Fitting an antibody to a bacterial cytoplasmic protein

A surface that mixes acidic side chains with aromatic and aliphatic ones sets a binder two competing tasks. It must cover the nonpolar groups while replacing the hydrogen bonds that nearby polar groups lose when water is displaced. The target here, a bacterial cytoplasmic protein, presented such a surface to an antibody Fv. All structures and effects below were computed, and none was confirmed by experiment.

Target sequence: MPDYIDAHEFSSNHKEQLSKDKICGCFYCLKIYNPNEIEEWIKDINGTAICPYCGIDSVIGESSGYSITVEFLSKMKKYWF

Starting antibody: VH: EVQLVESGGGLVQPGGSLRLSCAASGFTLRYYRMDWVRQAPGKGLEWVADVQTVNDKIIYNQRFKGRFTLSVDRSKNTLYLQMNSLRAEDTAVYYCARSYKSLRYLFYWGQGTLVTVSS VL: DIQMTQSPSSLSASVGDRVTITCKASQDVRFLLAWYQQKPGKAPKLLIYSAKYLATGVPSRFSGSGSGTDFTLTISSLQPEDFATYYCQQLLKSPYTFGQGTKVEIK

Modelled complex:
């Protein structure tokens, strides 16, 4: 089972988790940054981050348990985009 | 407020063509996934195609590839479906839908436009 | 293509009943499953996404469960406005196929 398919579950409804993280990344633009840079959130049940660099709701944080690296994010991009 | 308004449906003879439009308002297409879904009278839903407007990547249900072409005009905030070589079985209500940016679930739907293919 | 099979194809129920609709995928679709409600003459409305999350504005009497190949939509106490046709859709692999639908009718 490819990890980068399952990891997508942790890219929505994750405002609380991201608030505790120091590292997150966007699997569209591949930038890695501190979640405190996130300014915009989709108003769904639990809050979904919008990447401040590309405007896509494709942000995953370290609390997901997945590696936040350009390599991993690139695999996610290839499958999801 | 997000709105999707389909138009361009109507009566067409077999072998004919139609171009459907989906005018979007309340958001900019660039960062969203947009879909066409159809429903024959009294039947279920059938996914036709989608586009990732950020990179213009289009994925078709293979049964429609070659006959149906999806396109986007960002300046008009409008999604199109060009339908060629129409057959009676293409008779359906055609819906335009939008997902969230990275998610594929169809959160917003238009009211649909009816295409009738009949002699 | 991944086939989505709903059960039952139709059911009759009374207001207040607990209703359960199932959706079975021909292949593992993980959590990538949506449920839609459609009333006659209207566009579908998203109820559940990612198998278990309620879409905005959906009443809490609706719930979704399951993963992999077996999924369930539950209405804990059926209301008059819930008489509709329900569809599941898998979103793992194109074509993103729907189930055949389950019509819920008033008894």
């Amino acid at each position: 089972m490819p990890d980068y398919i399952d990891a997508h579950e942790f890219s929505s409804n994750h405002k609380e988790q991201l608030s505790k993280d120091k590292i997150c990344g966007c699997f569209y633009c591949l930038k890695i940054y501190n979640p405190n840079e996130i300014e915009e959130w989709i108003k769904d049940i639990n809050g979904t981050a919008i990447c401040p660099y590309c405007g896509i709701d494709s942000v995953i944080g370290e609390s997901s348990g997945y590696s936040i690296t350009v390599e991993f994010l690139s695999k996610m991009k290839k499958y999801w985009f | 407020e997000v709105q999707l308004v389909e138009s361009g449906g109507g009566l067409v003879q077999p072998g004919g063509s139609l171009r459907l439009s989906c005018a979007a308002s309340g958001f900019t297409l660039r960062y969203y996934r947009m879909d066409w879904v159809r429903q024959a009278p009294g039947k279920g839903l059938e996914w036709v195609a989608d586009v990732q407007t950020v990179n213009d990547k289009i994925i078709y249900n293979q049964r429609f590839k070659g006959r149906f072409t999806l396109s986007v005009d960002r300046s008009k905030n409008t999604l199109y479906l060009q339908m060629n070589s129409l057959r009676a079985e293409d008779t359906a209500v055609y819906y335009c839908a939008r997902s969230y940016k990275s998610l594929r679930y169809l959160f917003y739907w238009g009211q649909g436009t009816l295409v009738t293919v009949s002699s | 293509d991944i086939q989505m099979t709903q059960s039952p194809s139709s059911l009759s129920a009374s207001v207040g009943d607990r209703v359960t609709i199932t959706c079975k995928a021909s292949q593992d679709v993980r959590f990538l499953l949506a449920w839609y409600q459609q009333k006659p003459g209207k566009a579908p409305k998203l109820l559940i996404y990612s198998a278990k999350y309620l879409a905005t504005g959906v009443p809490s009497r609706f719930s979704g469960s399951g993963s992999g190949t077996d999924f369930t939509l539950t209405i804990s106490s059926l209301q008059p406005e819930d008489f509709a046709t329900y569809y599941c859709q898998q979103l793992l692999k194109s074509p993103y196929t729907f189930g055949q639908g389950t019509k819920v009718e008033i008894k």

Numbering is sequential along each chain. Antibody residues and mutations are labelled VH or VL, and unlabelled residues belong to the target. Each variant was made from, and compared with, the best design so far, called the template.

At the start, VH Lys101 and VH Ser102 in CDR-H3 hydrogen-bonded to Asp57, CDR-H2 held the backbone of the terminal Phe81, and CDR-L1 lay against the target's N-terminal region and Trp80.

VH Tyr31Leu + VL Arg30Glu + VL Tyr49Arg + VL Leu54Phe reduced predicted binding. VL Arg30 had formed a salt bridge with Asp6, and the framework residue VL Tyr49 a hydrogen bond with Asn13. Glutamate might repel Asp6, but the variant had no reliable pose, and no mutation could be singled out.

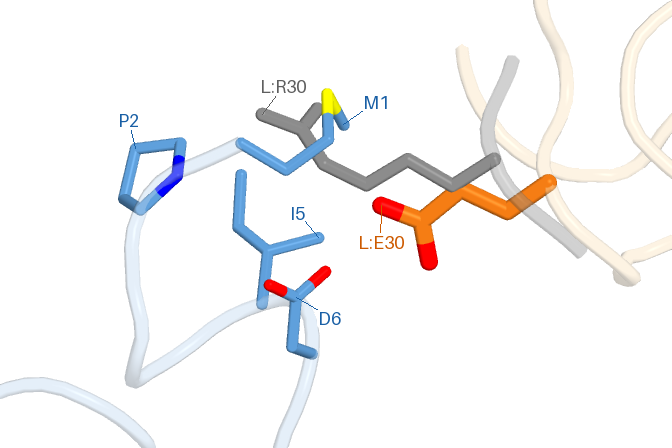
VL Arg30Glu near Met1, Ile5 and Asp6, with the old side chain gray, the new one orange and target residues blue. The close-ups each come from a single predicted structure, whose polar contacts are dashed; the text goes by what most predictions agree on, which may be fewer bonds.

With VL Phe31Gln + VL Tyr49Phe, predicted binding was essentially unchanged. VL position 31 gave up its packing on His8 and Glu9, while VL Phe49, lacking the hydroxyl, settled against Tyr28 and Cys54 to Ile56 in a shifted pose. New contacts apparently offset the old. The template was retained.

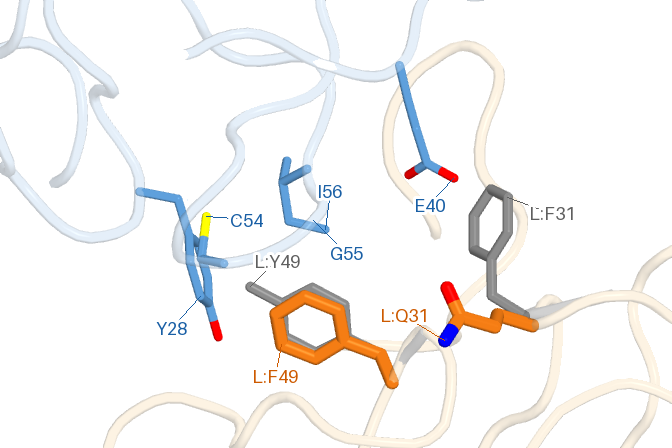
VL Tyr49Phe and VL Phe31Gln near Tyr28, Glu40 and Ile56, with the old binder laid onto the new pose.

VH Gln52Arg + VH Ser102Phe reduced predicted binding. The original residues had hydrogen-bonded to the Phe81 backbone and to Asp57, respectively. Phenylalanine cannot replace a hydroxyl's hydrogen bonds and needs much more room, although without a dependable pose this explanation remained tentative.

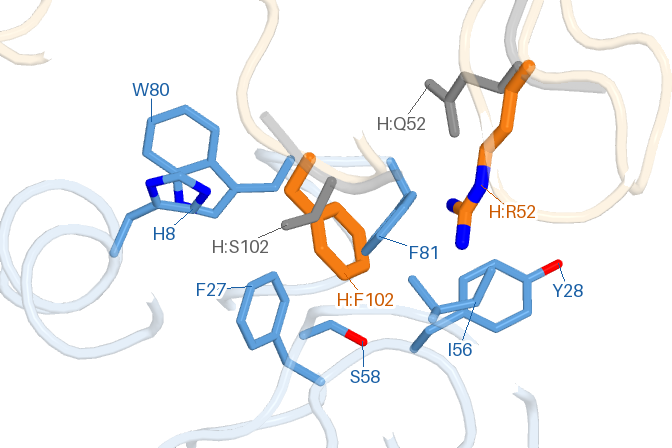
VH Ser102Phe and VH Gln52Arg laid onto the template's pose, near His8, Tyr28 and Phe81.

Predicted binding also fell with VH Asn55Tyr + VH Ser102Tyr, and again no convincing pose emerged. VH Asn55 had only grazed Tyr28 and Phe81. Tyrosine kept a hydroxyl at VH position 102, but perhaps too far from the backbone to serve Asp57.

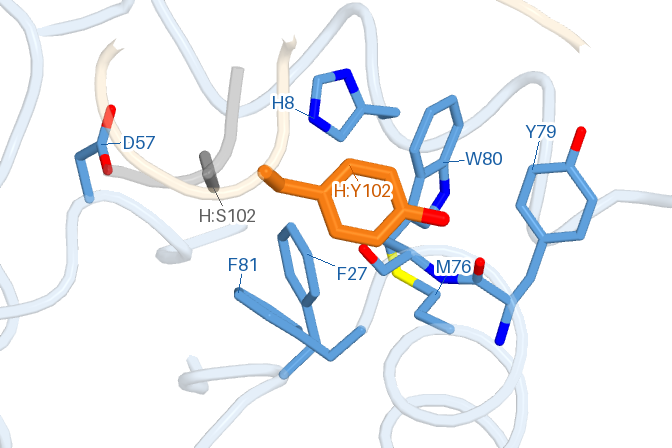
VH Ser102Tyr laid onto the template's pose, near His8, Asp57 and Trp80.

For VH Gln52Arg + VH Tyr100Arg + VH Ser102Asp + VL Lys52Ser, predicted binding was reduced. The changes removed the VH Tyr100 ring that had rested on Ile42 and put a carboxylate where serine had met the acidic Asp57. Either could have mattered, but the pose was too uncertain to tell.

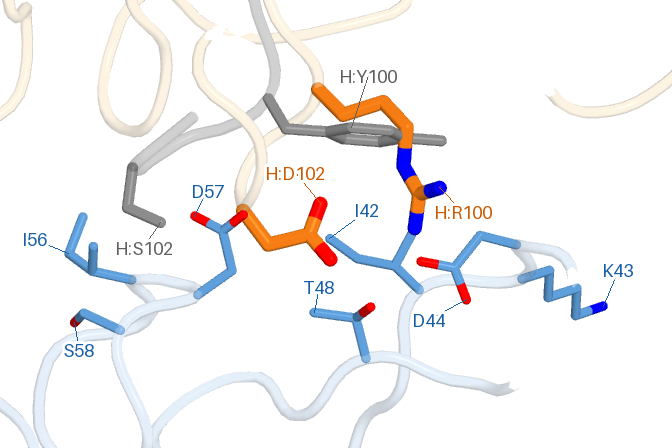
VH Ser102Asp and VH Tyr100Arg laid onto the template's pose, near Ile42, Asp44 and Asp57.

VH Lys57Phe + VH Ser102Lys likewise reduced predicted binding, leaving no trustworthy pose. Phenylalanine could not reproduce the VH Lys57 hydrogen bond to the Phe81 backbone. Lysine at VH position 102 complemented Asp57 in charge, yet may have been too long for the space.

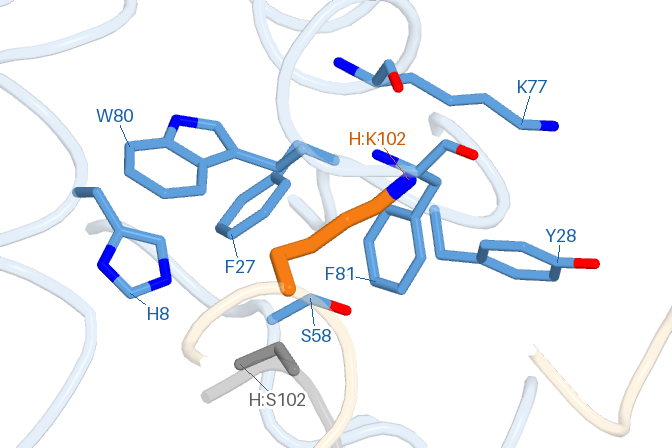
VH Ser102Lys laid onto the template's pose, near His8, Phe27 and Phe81.

The pair VH Tyr100Lys + VL Lys52Gly lowered predicted binding. Because VL Lys52 had made no steady contact, loss of the ring against Ile42 was the more obvious suspect. Glycine could also have loosened CDR-L2, however, and the variant could not be placed with confidence.

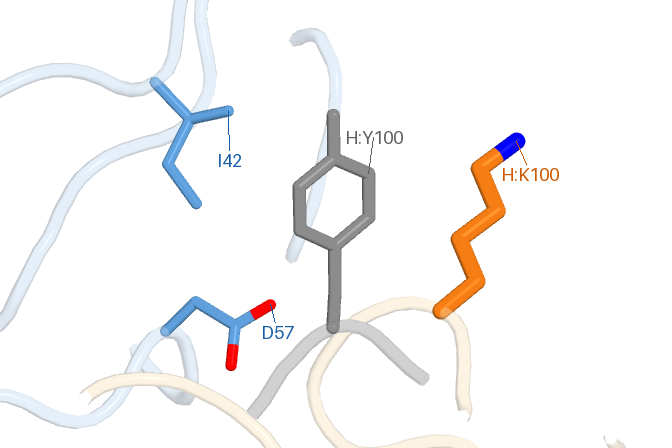
VH Tyr100Lys near Ile42 and Asp57.

VH Tyr100Gln + VH Leu103Ile + VL Phe31Val + VL Leu92Ala reduced predicted binding. The leucines had made only marginal contacts, whereas the aromatic residues had packed on Ile42, His8 and Glu9. No reliable pose was found, but a third polar replacement of VH Tyr100 had now accompanied a decline, suggesting that Ile42 favored the ring.

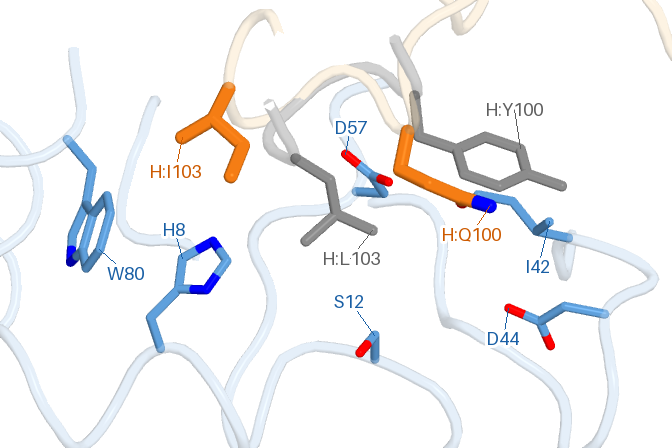
VH Leu103Ile and VH Tyr100Gln near His8, Ser12, Ile42 and Asp57.

Predicted binding was reduced by VH Arg33Trp + VH Lys101Asn, whose pose was also uncertain. VH Lys101 had packed along Ile56 and Asp57 and hydrogen-bonded to the Gly55 backbone. Asparagine offered less reach and less nonpolar surface, while tryptophan may have crowded a position that had just brushed Trp80.

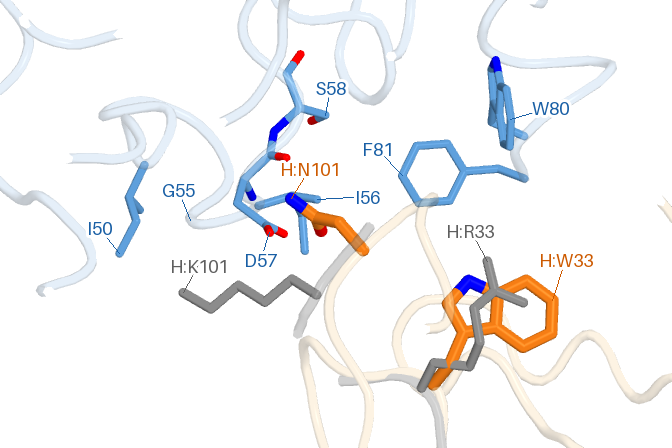
VH Lys101Asn and VH Arg33Trp laid onto the template's pose, near Gly55, Ile56 and Trp80.

VH Arg104Phe + VL Phe31His left predicted binding about the same. The old side chains had packed on Trp80 and on His8 and Glu9, respectively, and neither replacement made a steady contact. The contacts did not explain this tolerance. The starting design remained the template.

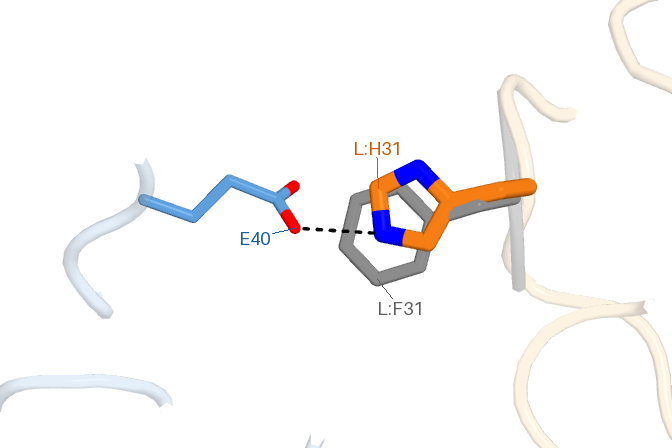
VL Phe31His and Glu40, with the old binder laid onto the new pose.

VL Asp28Gln + VL Arg30Tyr improved predicted binding. VL Tyr30 exchanged the Asp6 salt bridge for packing across Met1, Pro2 and Ile5, while VL Gln28 made no steady contact. The pose shifted, VH Arg104 gained a hydrogen bond to Tyr79, and VH Ser102 lost hydrogen bonds to Asp57. Broader nonpolar contact or removal of a negative charge near this acidic region may have helped. This variant became the template.

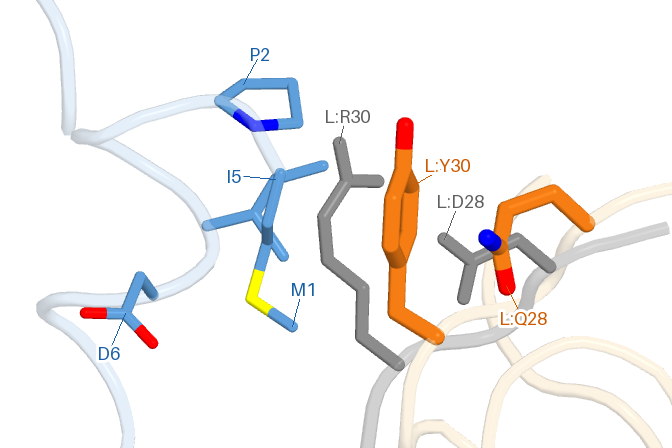
VL Arg30Tyr and VL Asp28Gln near Met1, Pro2, Ile5 and Asp6.

VH Lys101Trp + VH Ser102Asn left predicted binding nearly unchanged. Tryptophan packed on Tyr28, Ile56 and Phe81, where lysine had contacted only Asp57 in this template. Asparagine, small and neutral like serine, hydrogen-bonded to His8, Ser11 and Asp57. In the shifted pose, however, VH Gln52 and VH Lys57 released the Phe81 backbone, possibly cancelling the gains. Neither mutation was kept.

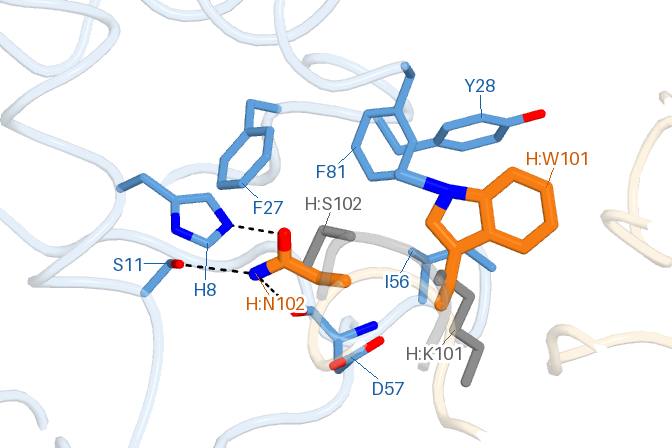
VH Ser102Asn and VH Lys101Trp near His8, Ser11, Ile56, Asp57 and Phe81.

With VH Arg33Lys + VH Leu103Ala, predicted binding was reduced. Alanine scarcely reached His8, against which leucine had packed, and lysine lost the faint contact with Trp80. VH Ser102 regained a backbone hydrogen bond to Asp57, apparently too little to compensate.

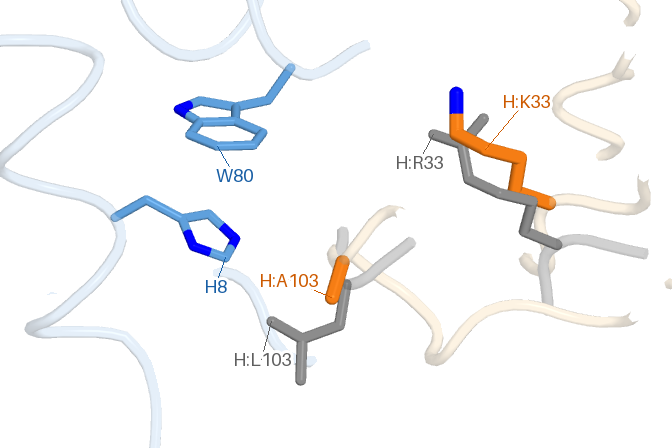
VH Leu103Ala and VH Arg33Lys near His8 and Trp80.

VH Tyr31Asn + VH Lys101Trp + VL Tyr30Lys + VL Lys93Ser greatly improved predicted binding. VH Trp101 packed on Ile56 and Phe81, with its backbone hydrogen-bonded to Asp57, and VL Lys30 restored the Asp6 salt bridge while still touching Met1. VH Asn31 lay against Gly55 and Ile56, and VL Ser93 grazed Tyr79. As the pose shifted, VH Ser102 hydrogen-bonded to Ser11. Nonpolar packing and charge pairing plausibly worked together, but the same tryptophan had earlier brought no net gain with a different partner, so it could not be credited alone. All four mutations entered the template.

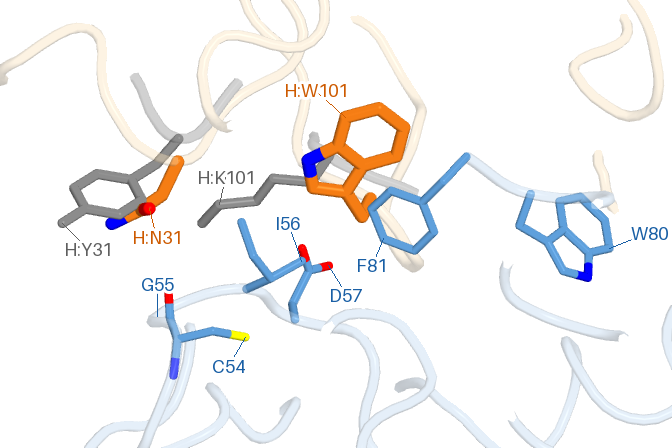
VH Lys101Trp and VH Tyr31Asn near Gly55, Ile56, Asp57 and Phe81.

VH Arg104Val + VL Tyr49Phe + VL Tyr53Phe + VL Leu91Arg sharply reduced predicted binding. Valine lost the packing on Trp80, and VL Phe49 lost the hydrogen bonds that tyrosine had made to Asn13, Asp44 and the Ile45 backbone. VL Phe53 still packed on Asn13 and Ile45, while VL Arg91 found no steady target partner. VL Tyr49Phe had been tolerated earlier, so its hydroxyl may have mattered more in this pose, or the other mutations may have caused the decline.

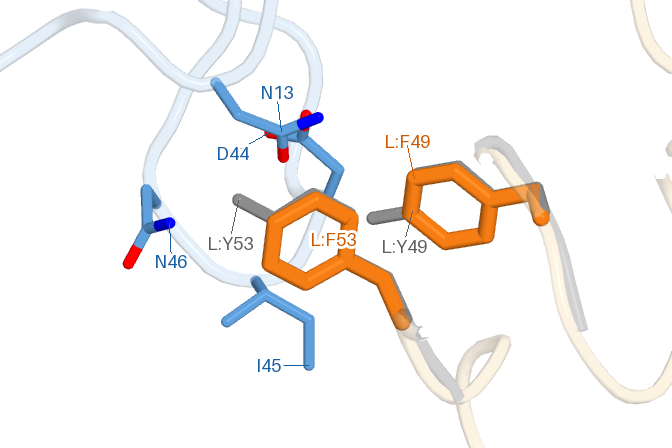
VL Tyr49Phe and VL Tyr53Phe near Asn13, Asp44 and Ile45.

Predicted binding was improved by VH Trp101Ile + VH Arg104Lys. Isoleucine preserved the packing on Ile56 and Phe81 and the backbone bond to Asp57, although lysine only brushed Trp80. VH Ser102 left Ser11 to hydrogen-bond with His8 and pack on Phe81, and VH Asn55 gained a hydrogen bond to Tyr28. The smaller hydrophobic side chain may have let its neighbors settle more favorably. Both mutations were kept.

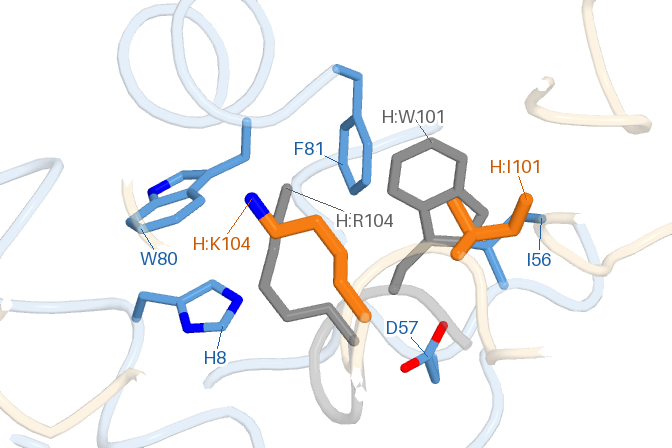
VH Trp101Ile and VH Arg104Lys near His8, Ile56, Asp57, Trp80 and Phe81.

This variant was the best overall, with a confidently modelled interface and predicted binding greatly improved over the start. It carried VH Tyr31Asn + VH Lys101Ile + VH Arg104Lys + VL Asp28Gln + VL Arg30Lys + VL Lys93Ser.

Final antibody: VH: EVQLVESGGGLVQPGGSLRLSCAASGFTLRNYRMDWVRQAPGKGLEWVADVQTVNDKIIYNQRFKGRFTLSVDRSKNTLYLQMNSLRAEDTAVYYCARSYISLKYLFYWGQGTLVTVSS VL: DIQMTQSPSSLSASVGDRVTITCKASQQVKFLLAWYQQKPGKAPKLLIYSAKYLATGVPSRFSGSGSGTDFTLTISSLQPEDFATYYCQQLLSSPYTFGQGTKVEIK

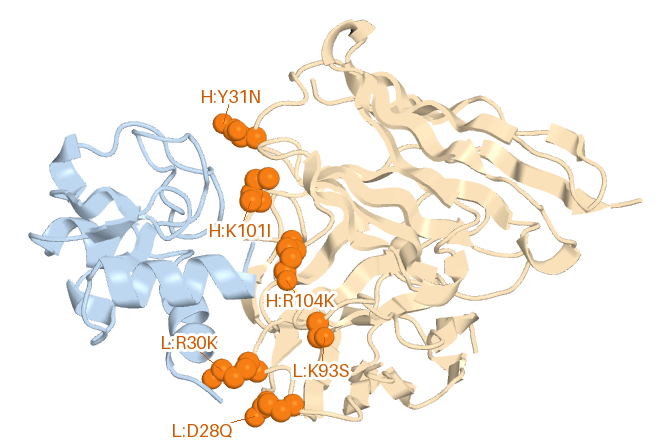
The final complex, with the target pale blue, the antibody pale orange and side chains that differ from the start as orange spheres.

The predictions favored an interface centered on CDR-H3, with the backbone of VH positions 101 to 103 hydrogen-bonded to Asp57. They favored tyrosine at VH 100 against Ile42, a hydrophobic residue such as isoleucine at VH 101 against Ile56 and Phe81, a small neutral hydrogen-bonding residue at VH 102, and leucine at VH 103. Around this center, the best design held the Phe81 backbone with the donors VH Gln52 and VH Lys57, covered Trp80 with VL Leu32 and VL Leu92, and met Asp44 with VL Tyr49. VL position 30 suited a lysine pairing with Asp6, although tyrosine packing on the neighboring residues also served.

The predictions argued against bulky or charged residues at VH 102, flexible polar replacements at VH 100, alanine at VH 103, an acid at VL 30, and loss of the VL Tyr49 hydroxyl in the later pose. Because every variant combined mutations, each of these preferences remained an inference.